# A nanobody against Trichuris major sperm protein

The surface this nanobody covers on Trichuris major sperm protein is a lysine-rich strand near the C-terminus, together with part of a second strand and loops near the N-terminus. All structures and binding effects described here are model predictions, and none is an experimental finding.

Target sequence: MAAQDEVKTQPDKRFSFNAPYSKDQVYAIRLTDDGPKPVMWTIQSTAPDRIKFSAENGYLPPTESTNVTVTLNPFEFKDGLNDRFNIEWINVPDDGPKAFDMEYMQKCDVIKKKVITIHYNL

Starting nanobody: QVKLQQSGGGLVQPGGSLRLSCAASESVTNVRERGWYRQAPGNQRELVATIASDGSTNYADSVKGRFTISRDNAKNTVYLQMNNLEPGDTAVYYCNLDIEVSDTLIDLYWGQGTQVTVSS

Folding the sequences together gives this model.
């Protein structure tokens, strides 16, 4: 299927953190609504105990972008971690909400999802 | 597009069994994962069981040994066999389906939910 991805991210597939893991690291991920309709979106990680976001949800008009700050708290690194960011969104129809609405999003039959893998550089 | 049709819920006494079914409306390729989740009144939706494309399964601790997820790919259907049901299993149960659309893009489909009530 050649469906267009309405939400583009920078970085797109892989997000890297760098050793050492003894102090906070602060980065950003940029989300862009590259489609013709507004989106409402969420972001989560598989390691919420150590990865924090400046915003966990939002609403993007078409063509607009937002930067989400990503903070990695100190932790004891061990090899073999398989962490990810999960970004979910829906297109908002013309008669839909004009801001992020969790209940609205949870009632949708189809939600778009993007997975960004986390790489811990040594 | 793909629709998920759920069936099999209902009212059952403690210790009883139910089997939930969730059929996809068409044959699907690039399935990443299928699963069952549940939501009791006043709670968040929680994971019950998943089955990945390679057949590996994962279960919430609260249901291990009592619930079994399985699938029939020829029927595009995932099942949840629920044995030795307890009142704490009372919830609306939802199935889901993750389809890989591209390298990182997934379509996440949800069923409409079915009520399971465990009550004497």
């Amino acid at each position: 299927m050649a469906a267009q991805d309405e939400v583009k991210t920078q970085p797109d597939k892989r997000f890297s953190f760098n050793a050492p893991y003894s102090k906070d690291q602060v980065y950003a991920i940029r989300l862009t609504d590259d489609g013709p309709k507004p989106v409402m979106w969420t972001i989560q990680s598989t390691a919420p105990d150590r990865i924090k976001f400046s915003a966990e949800n939002g609403y993007l008009p078409p063509t607009e972008s937002t930067n989400v700050t990503v903070t990695l708290n100190p932790f004891e690194f061990k090899d073999g971690l398989n962490d990810r960011f999960n970004i979910e969104w829906i297109n908002v129809p013309d008669d839909g909400p004009k801001a992020f609405d969790m209940e609205y999003m949870q009632k949708c039959d189809v939600i778009k999802k993007k997975v960004i893998t986390i790489h811990y550089n040594l | 597009q793909v629709k998920l049709q759920q069936s099999g819920g209902g009212l059952v006494q403690p210790g009883g069994s139910l089997r939930l079914s969730c059929a996809a409306s068409e044959s699907v390729t690039n399935v990443r994962e299928r699963g069952w989740y549940r939501q009791a009144p006043g709670n968040q939706r929680e994971l019950v069981a998943t089955i990945a494309s390679d057949g590996s399964t994962n279960y919430a601790d609260s249901v291990k040994g009592r619930f079994t997820i399985s699938r029939d790919n020829a029927k595009n259907t995932v099942y949840l066999q629920m044995n030795n049901l307890e009142p704490g299993d009372t919830a609306v149960y939802y199935c889901n389906l993750d389809i890989e659309v591209s390298d990182t893009l997934i379509d996440l489909y949800w069923g409409q939910g079915t009520q399971v009530t465990v009550s004497s």

Residues are numbered sequentially along each chain, not by an antibody scheme. The binder's CDR3 runs alongside the target strand, with T104, I106, I108's starting counterpart L108, and framework residue W110 forming backbone hydrogen bonds to the target's V115, K113, I111 and D109, respectively. Binder D98, D103 and D107 form salt bridges with the target's K113, K13 and K112. Every mutation is in the binder, and each variant is built on the running best and compared with it.

## The CDR3 strand and the target's lysines

Introduced into the starting binder, L108I improves the predicted affinity. Leucine packs against target E88 and I111, whereas isoleucine packs against I111 and K113 and keeps the backbone bond to I111. Binder L105 also shifts from target W89 to K114. Isoleucine's β-branching favors an extended backbone, which may suit this strand pairing. L108I becomes the running best.

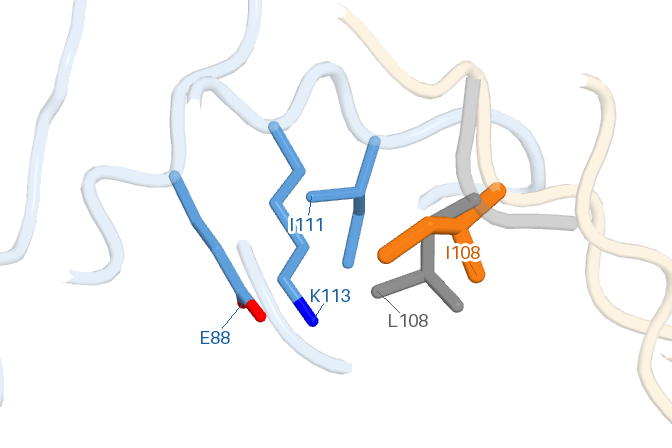
L108I beside target E88, I111 and K113, with the old side chain in gray, the new one in orange and target residues in blue. Dashes in these pictures mark polar contacts in a single prediction; the text counts only contacts that most of the models share.

For D98E, the predicted affinity is about flat. In the running best, this CDR3 aspartate no longer holds a steady contact, and the longer glutamate reaches target K113 to form a salt bridge. The bridge brings no clear benefit here, and D98 stays.

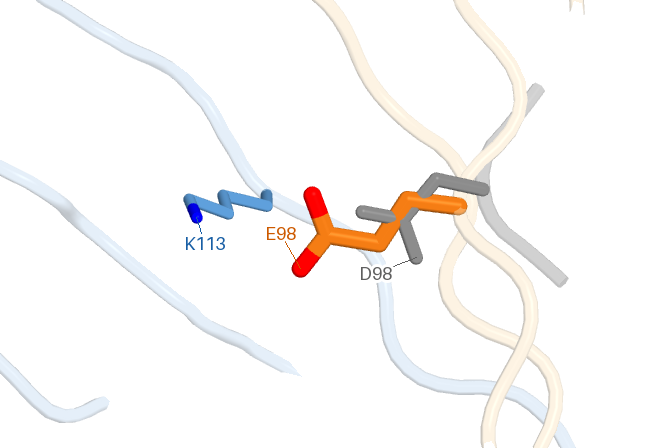
D98E with target K113.

Modelled binding is badly hurt by D103N. Aspartate pairs with K13 in a target loop, while the variant with neutral asparagine has no reliable predicted pose. The missing charge is a possible cause, but without a pose that cannot be established.

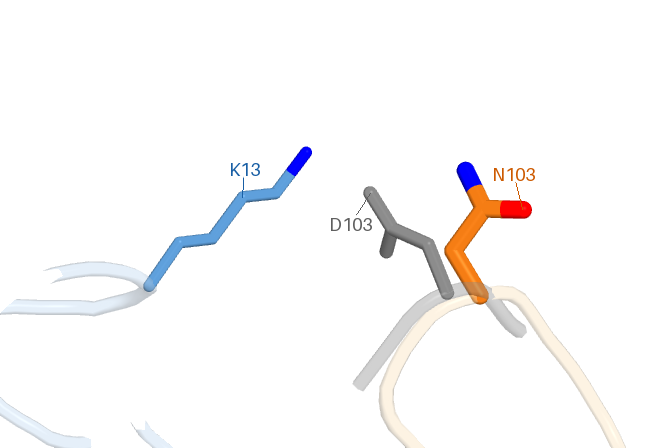
D103N with target K13.

The model suggests that I106M greatly hinders recognition of the target. Methionine keeps isoleucine's backbone bond and packing with target K113, adds contact with V115, and leaves binder R32 farther from the like-charged K113. These contacts do not explain the loss, though a flexible, unbranched side chain may support the strand less well.

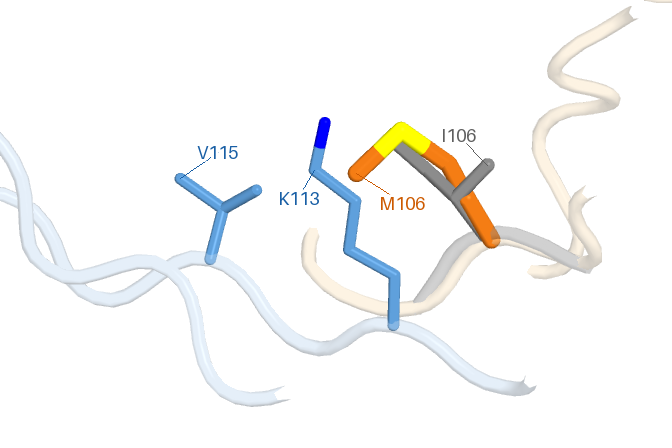
I106M with target K113 and V115.

By the model's reckoning, the I106V variant is a much weaker binder than the running best. Valine preserves the same contacts with target K113, while binder D98 gains a salt bridge to K113 and I108 reaches target E88. β-branching alone is evidently insufficient, so isoleucine's particular size and shape may matter.

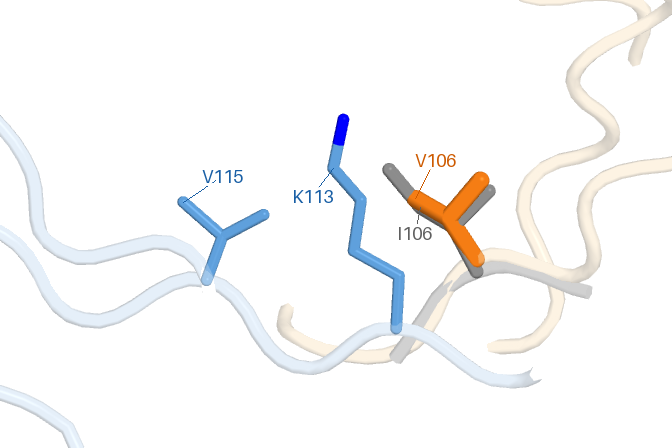
I106V with target K113 and V115.

## The face toward the target's N-terminus

Against the running best, D107L likely wins on predicted binding. Leucine gives up aspartate's salt bridge to target K112 but still packs against that lysine, and it also reaches A3. Binder L105 moves from target K114 to A3 and W89, and T104 trades its backbone bond to V115 for a hydrogen bond to target D5. A lysine's long hydrocarbon stem offers a nonpolar surface, and covering it together with A3 seems to be worth more than the charge pair. D107L is carried forward.

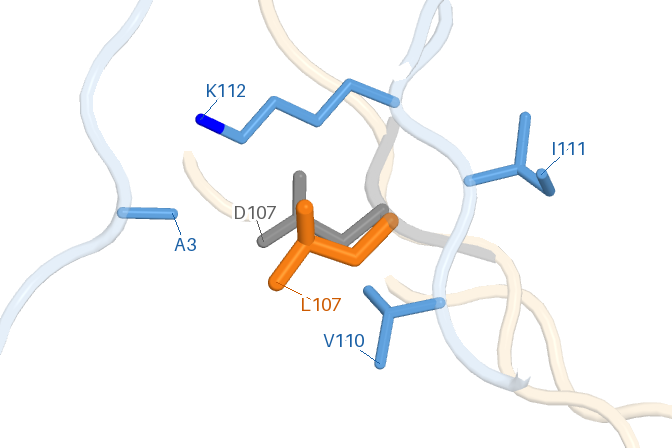
D107L with target A3, V110, I111 and K112.

Introducing L107R/I108L severely compromises the predicted affinity. The model cannot place this variant with confidence, so nothing can be said of what replaces the packing on target A3, K112, E88, I111 and K113. Arginine would bring positive charge close to K112, and leucine undoes an earlier gain, but their effects cannot be separated.

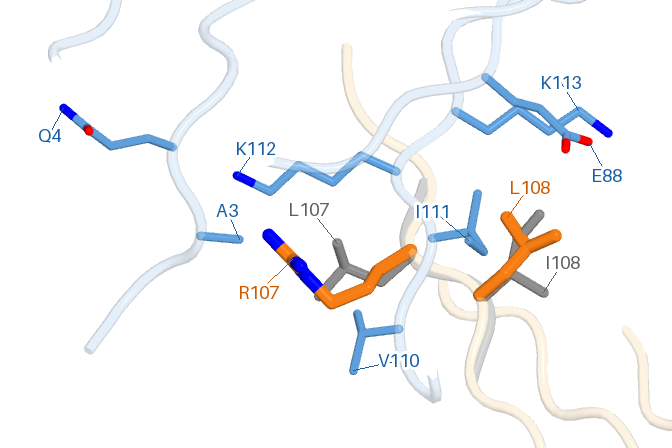
L107R/I108L laid onto the earlier design's pose, with target A3, E88, I111, K112 and K113 among the residues drawn.

For T57I/D98E, the predicted affinity goes up. Position 57, in CDR2, has no steady target contact as either threonine or isoleucine. E98 again forms a salt bridge with target K113 where D98 has no stable partner. Because D98E alone was neutral in an earlier background and T57I is untested alone, neither mutation can be given the credit. Both join the running best.

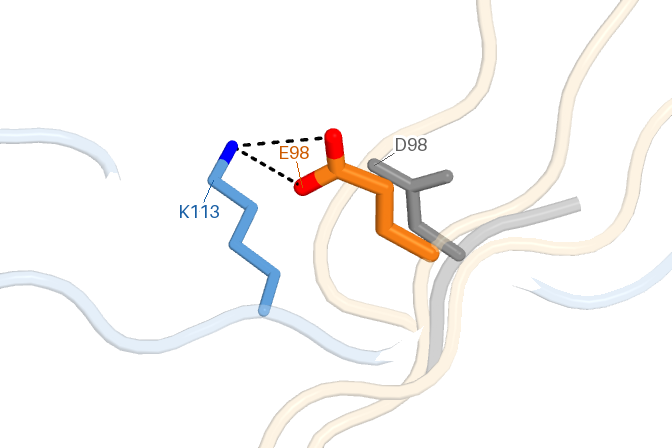
D98E with target K113.

Modelled binding suffers heavily with L107W. Tryptophan touches target A3 and K112 just as leucine does, but its neighbors rearrange. Binder E98 loses its bridge to target K113, L105 leaves A3, and T104 switches from D5 back to V115. Although binder W110 gains packing on target I111, the ring appears too bulky to preserve the surrounding fit.

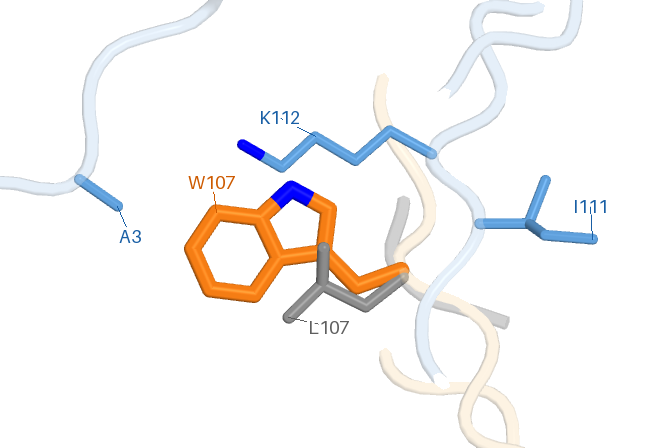
L107W with target A3, I111 and K112.

The model suggests that L105T strongly impairs recognition. Leucine spans target A3, D5, W89 and K112, whereas threonine packs only on W89 and makes a hydrogen bond to D5. Binder L107 loses A3 as well. The new polar bond seems a poor exchange for the nonpolar cluster that the neighboring leucines form.

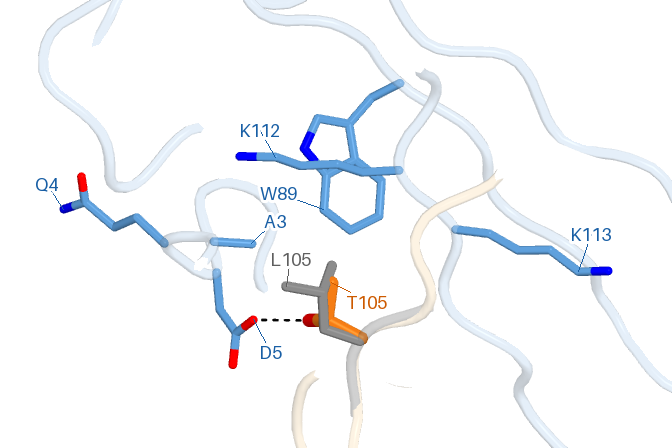
L105T with target A3, Q4, D5, W89, K112 and K113.

## Backbone pairing and the flanking side chains

By the model's reckoning, I106P binds far more weakly than the running best, and the variant has no dependable pose. Isoleucine packs on target K113 and pairs with its backbone. Proline lacks an amide hydrogen and restricts the backbone, so it plausibly breaks the pairing in the middle of the strand.

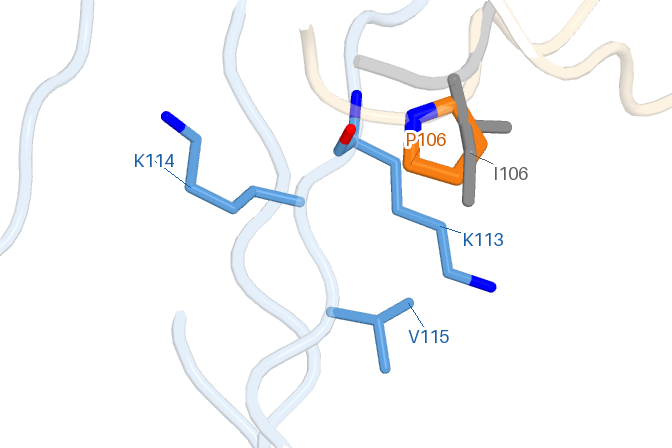
I106P laid onto the earlier design's pose, with target K113, K114 and V115.

Against the running best, D103Q/L105D is predicted to lose by a wide margin. Q103 has no steady contact in place of the bridge to target K13. D105 abandons leucine's broad packing, touches target Q4 and sits near the like-charged D5. Binder L107 slips from target A3 to Q4, and T104 from D5 to V115. The disrupted cluster recalls L105T, but either mutation could drive the loss.

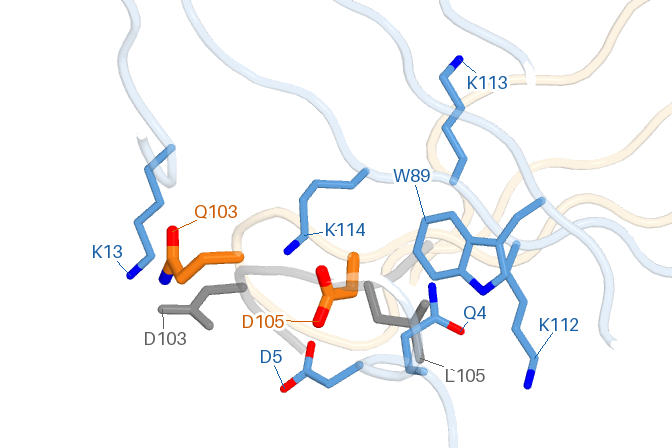
D103Q/L105D with target Q4, D5, K13, W89, K112, K113 and K114.

Introduced into the binder, I108W sharply lowers the predicted affinity. Tryptophan retains isoleucine's packing on target E88, I111 and K113 and its backbone bond, and binder W110 gains contact with I111. The contacts do not account for the drop, although a large ring may fit poorly where a compact side chain sat.

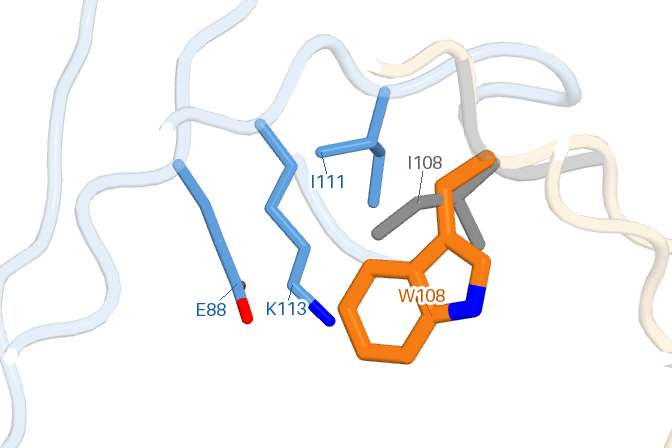
I108W with target E88, I111 and K113.

For D103R, the predicted affinity holds roughly level, and D103 stays. Arginine replaces the salt bridge to target K13 with a close approach of like charges. That this is tolerated argues against the bridge being essential, so lost charge pairing alone cannot explain the D103N result.

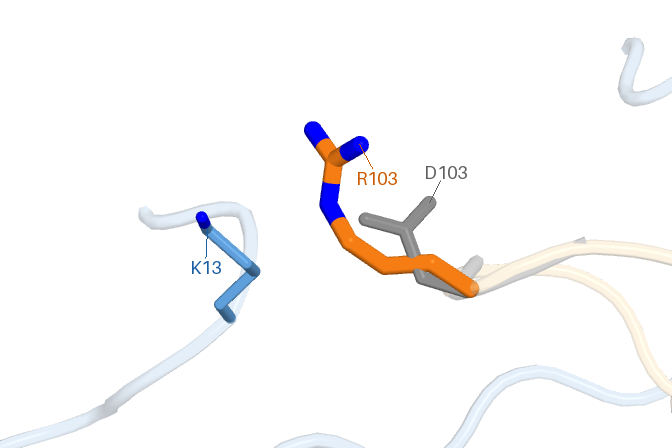
D103R with target K13.

Modelled binding falls steeply with D103N/I108P, for which no trustworthy pose emerges. The mutations remove the acid that pairs with target K13 and put proline where the backbone bonds to target I111. Proline could disrupt that pairing, but D103N alone already had a similar outcome in an earlier background.

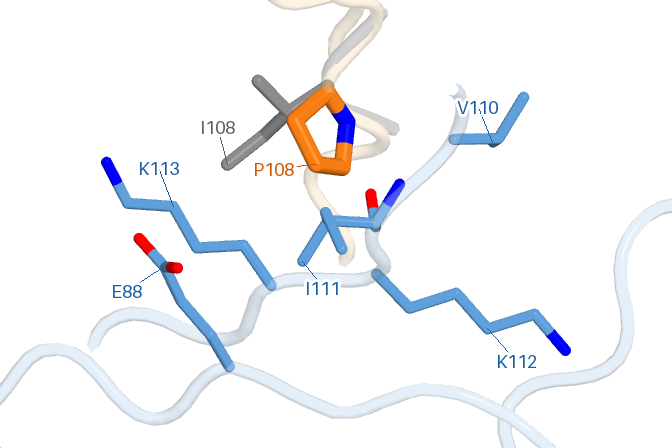
I108P laid onto the earlier design's pose, with target E88, V110, I111, K112 and K113.

The model suggests that L107D greatly weakens recognition. Restoring aspartate recovers the salt bridge to target K112 but gives up A3. Binder L105 loses K112, and T104 leaves target D5 for K114 and V115. This mirrors D107L and supports the inference that the site prefers nonpolar packing to a charge pair.

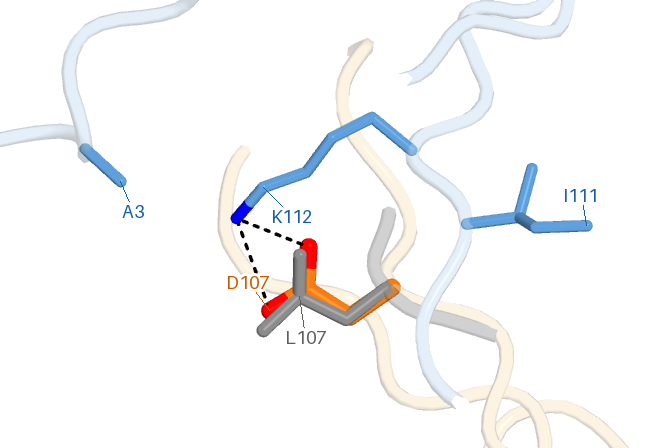
L107D with target A3, I111 and K112.

By the model's reckoning, T104Y/I108Y is a far weaker binder than the running best. Y104 stays on target K13 but exchanges the D5 hydrogen bond for a backbone bond to V115. Y108 keeps its I111 and K113 contacts and adds a hydrogen bond to K113, but loses E88. The salt bridges from binder E98 and D103 disappear, as does L105's packing on target K112. The added bulk may displace the loop, though neither tyrosine is tested alone.

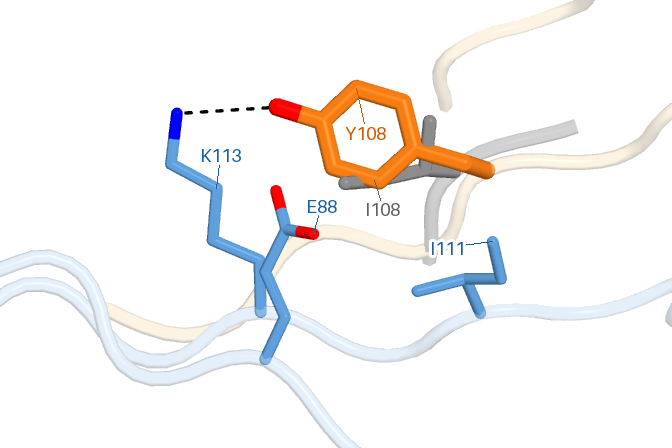
I108Y with target E88, I111 and K113.

## What the target wants

The best design overall is T57I/D98E/D107L/L108I. It is predicted to bind far better than the starting nanobody, and its interface is modelled with confidence.

Final nanobody: QVKLQQSGGGLVQPGGSLRLSCAASESVTNVRERGWYRQAPGNQRELVATIASDGSINYADSVKGRFTISRDNAKNTVYLQMNNLEPGDTAVYYCNLEIEVSDTLILIYWGQGTQVTVSS

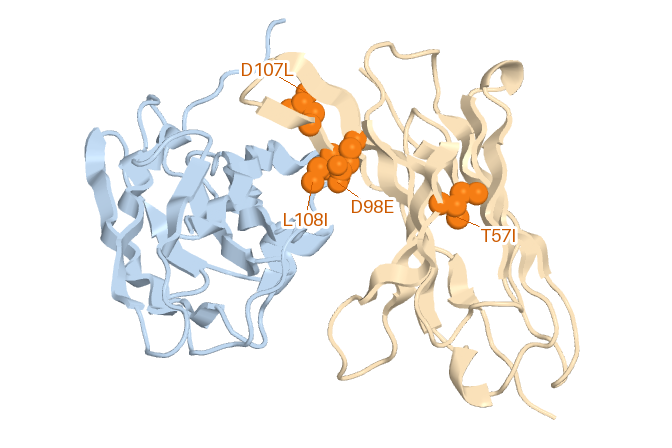
The final complex, with the target in pale blue, the binder in pale orange and the side chains that differ from the start as orange spheres.

The predictions favor an extended binder strand whose I106, I108 and W110 pair with the backbone of target K113, I111 and D109, with binder Y109 resting on target V110. Medium-sized aliphatic side chains suit this strand best. Isoleucine is preferred at 106, where even valine and methionine do badly, and at 108, against target E88, I111 and K113. Leucines at 105 and 107 cover target A3 and K112, with L105 extending to D5 and W89.

Polar contacts border this core. Binder T104 bonds to target D5, while binder K3, E98 and D103 pair with target D109, K113 and K13. E98 is favored only as tested together with I57, and position 103 accepts aspartate or arginine, though asparagine fares badly.

The predictions argue against proline in the paired strand, large rings at 107 or 108, and small polar or charged residues at 105 or 107. Although this surface is rich in lysine, they favor close nonpolar packing along K112 and K113 over simply adding salt bridges.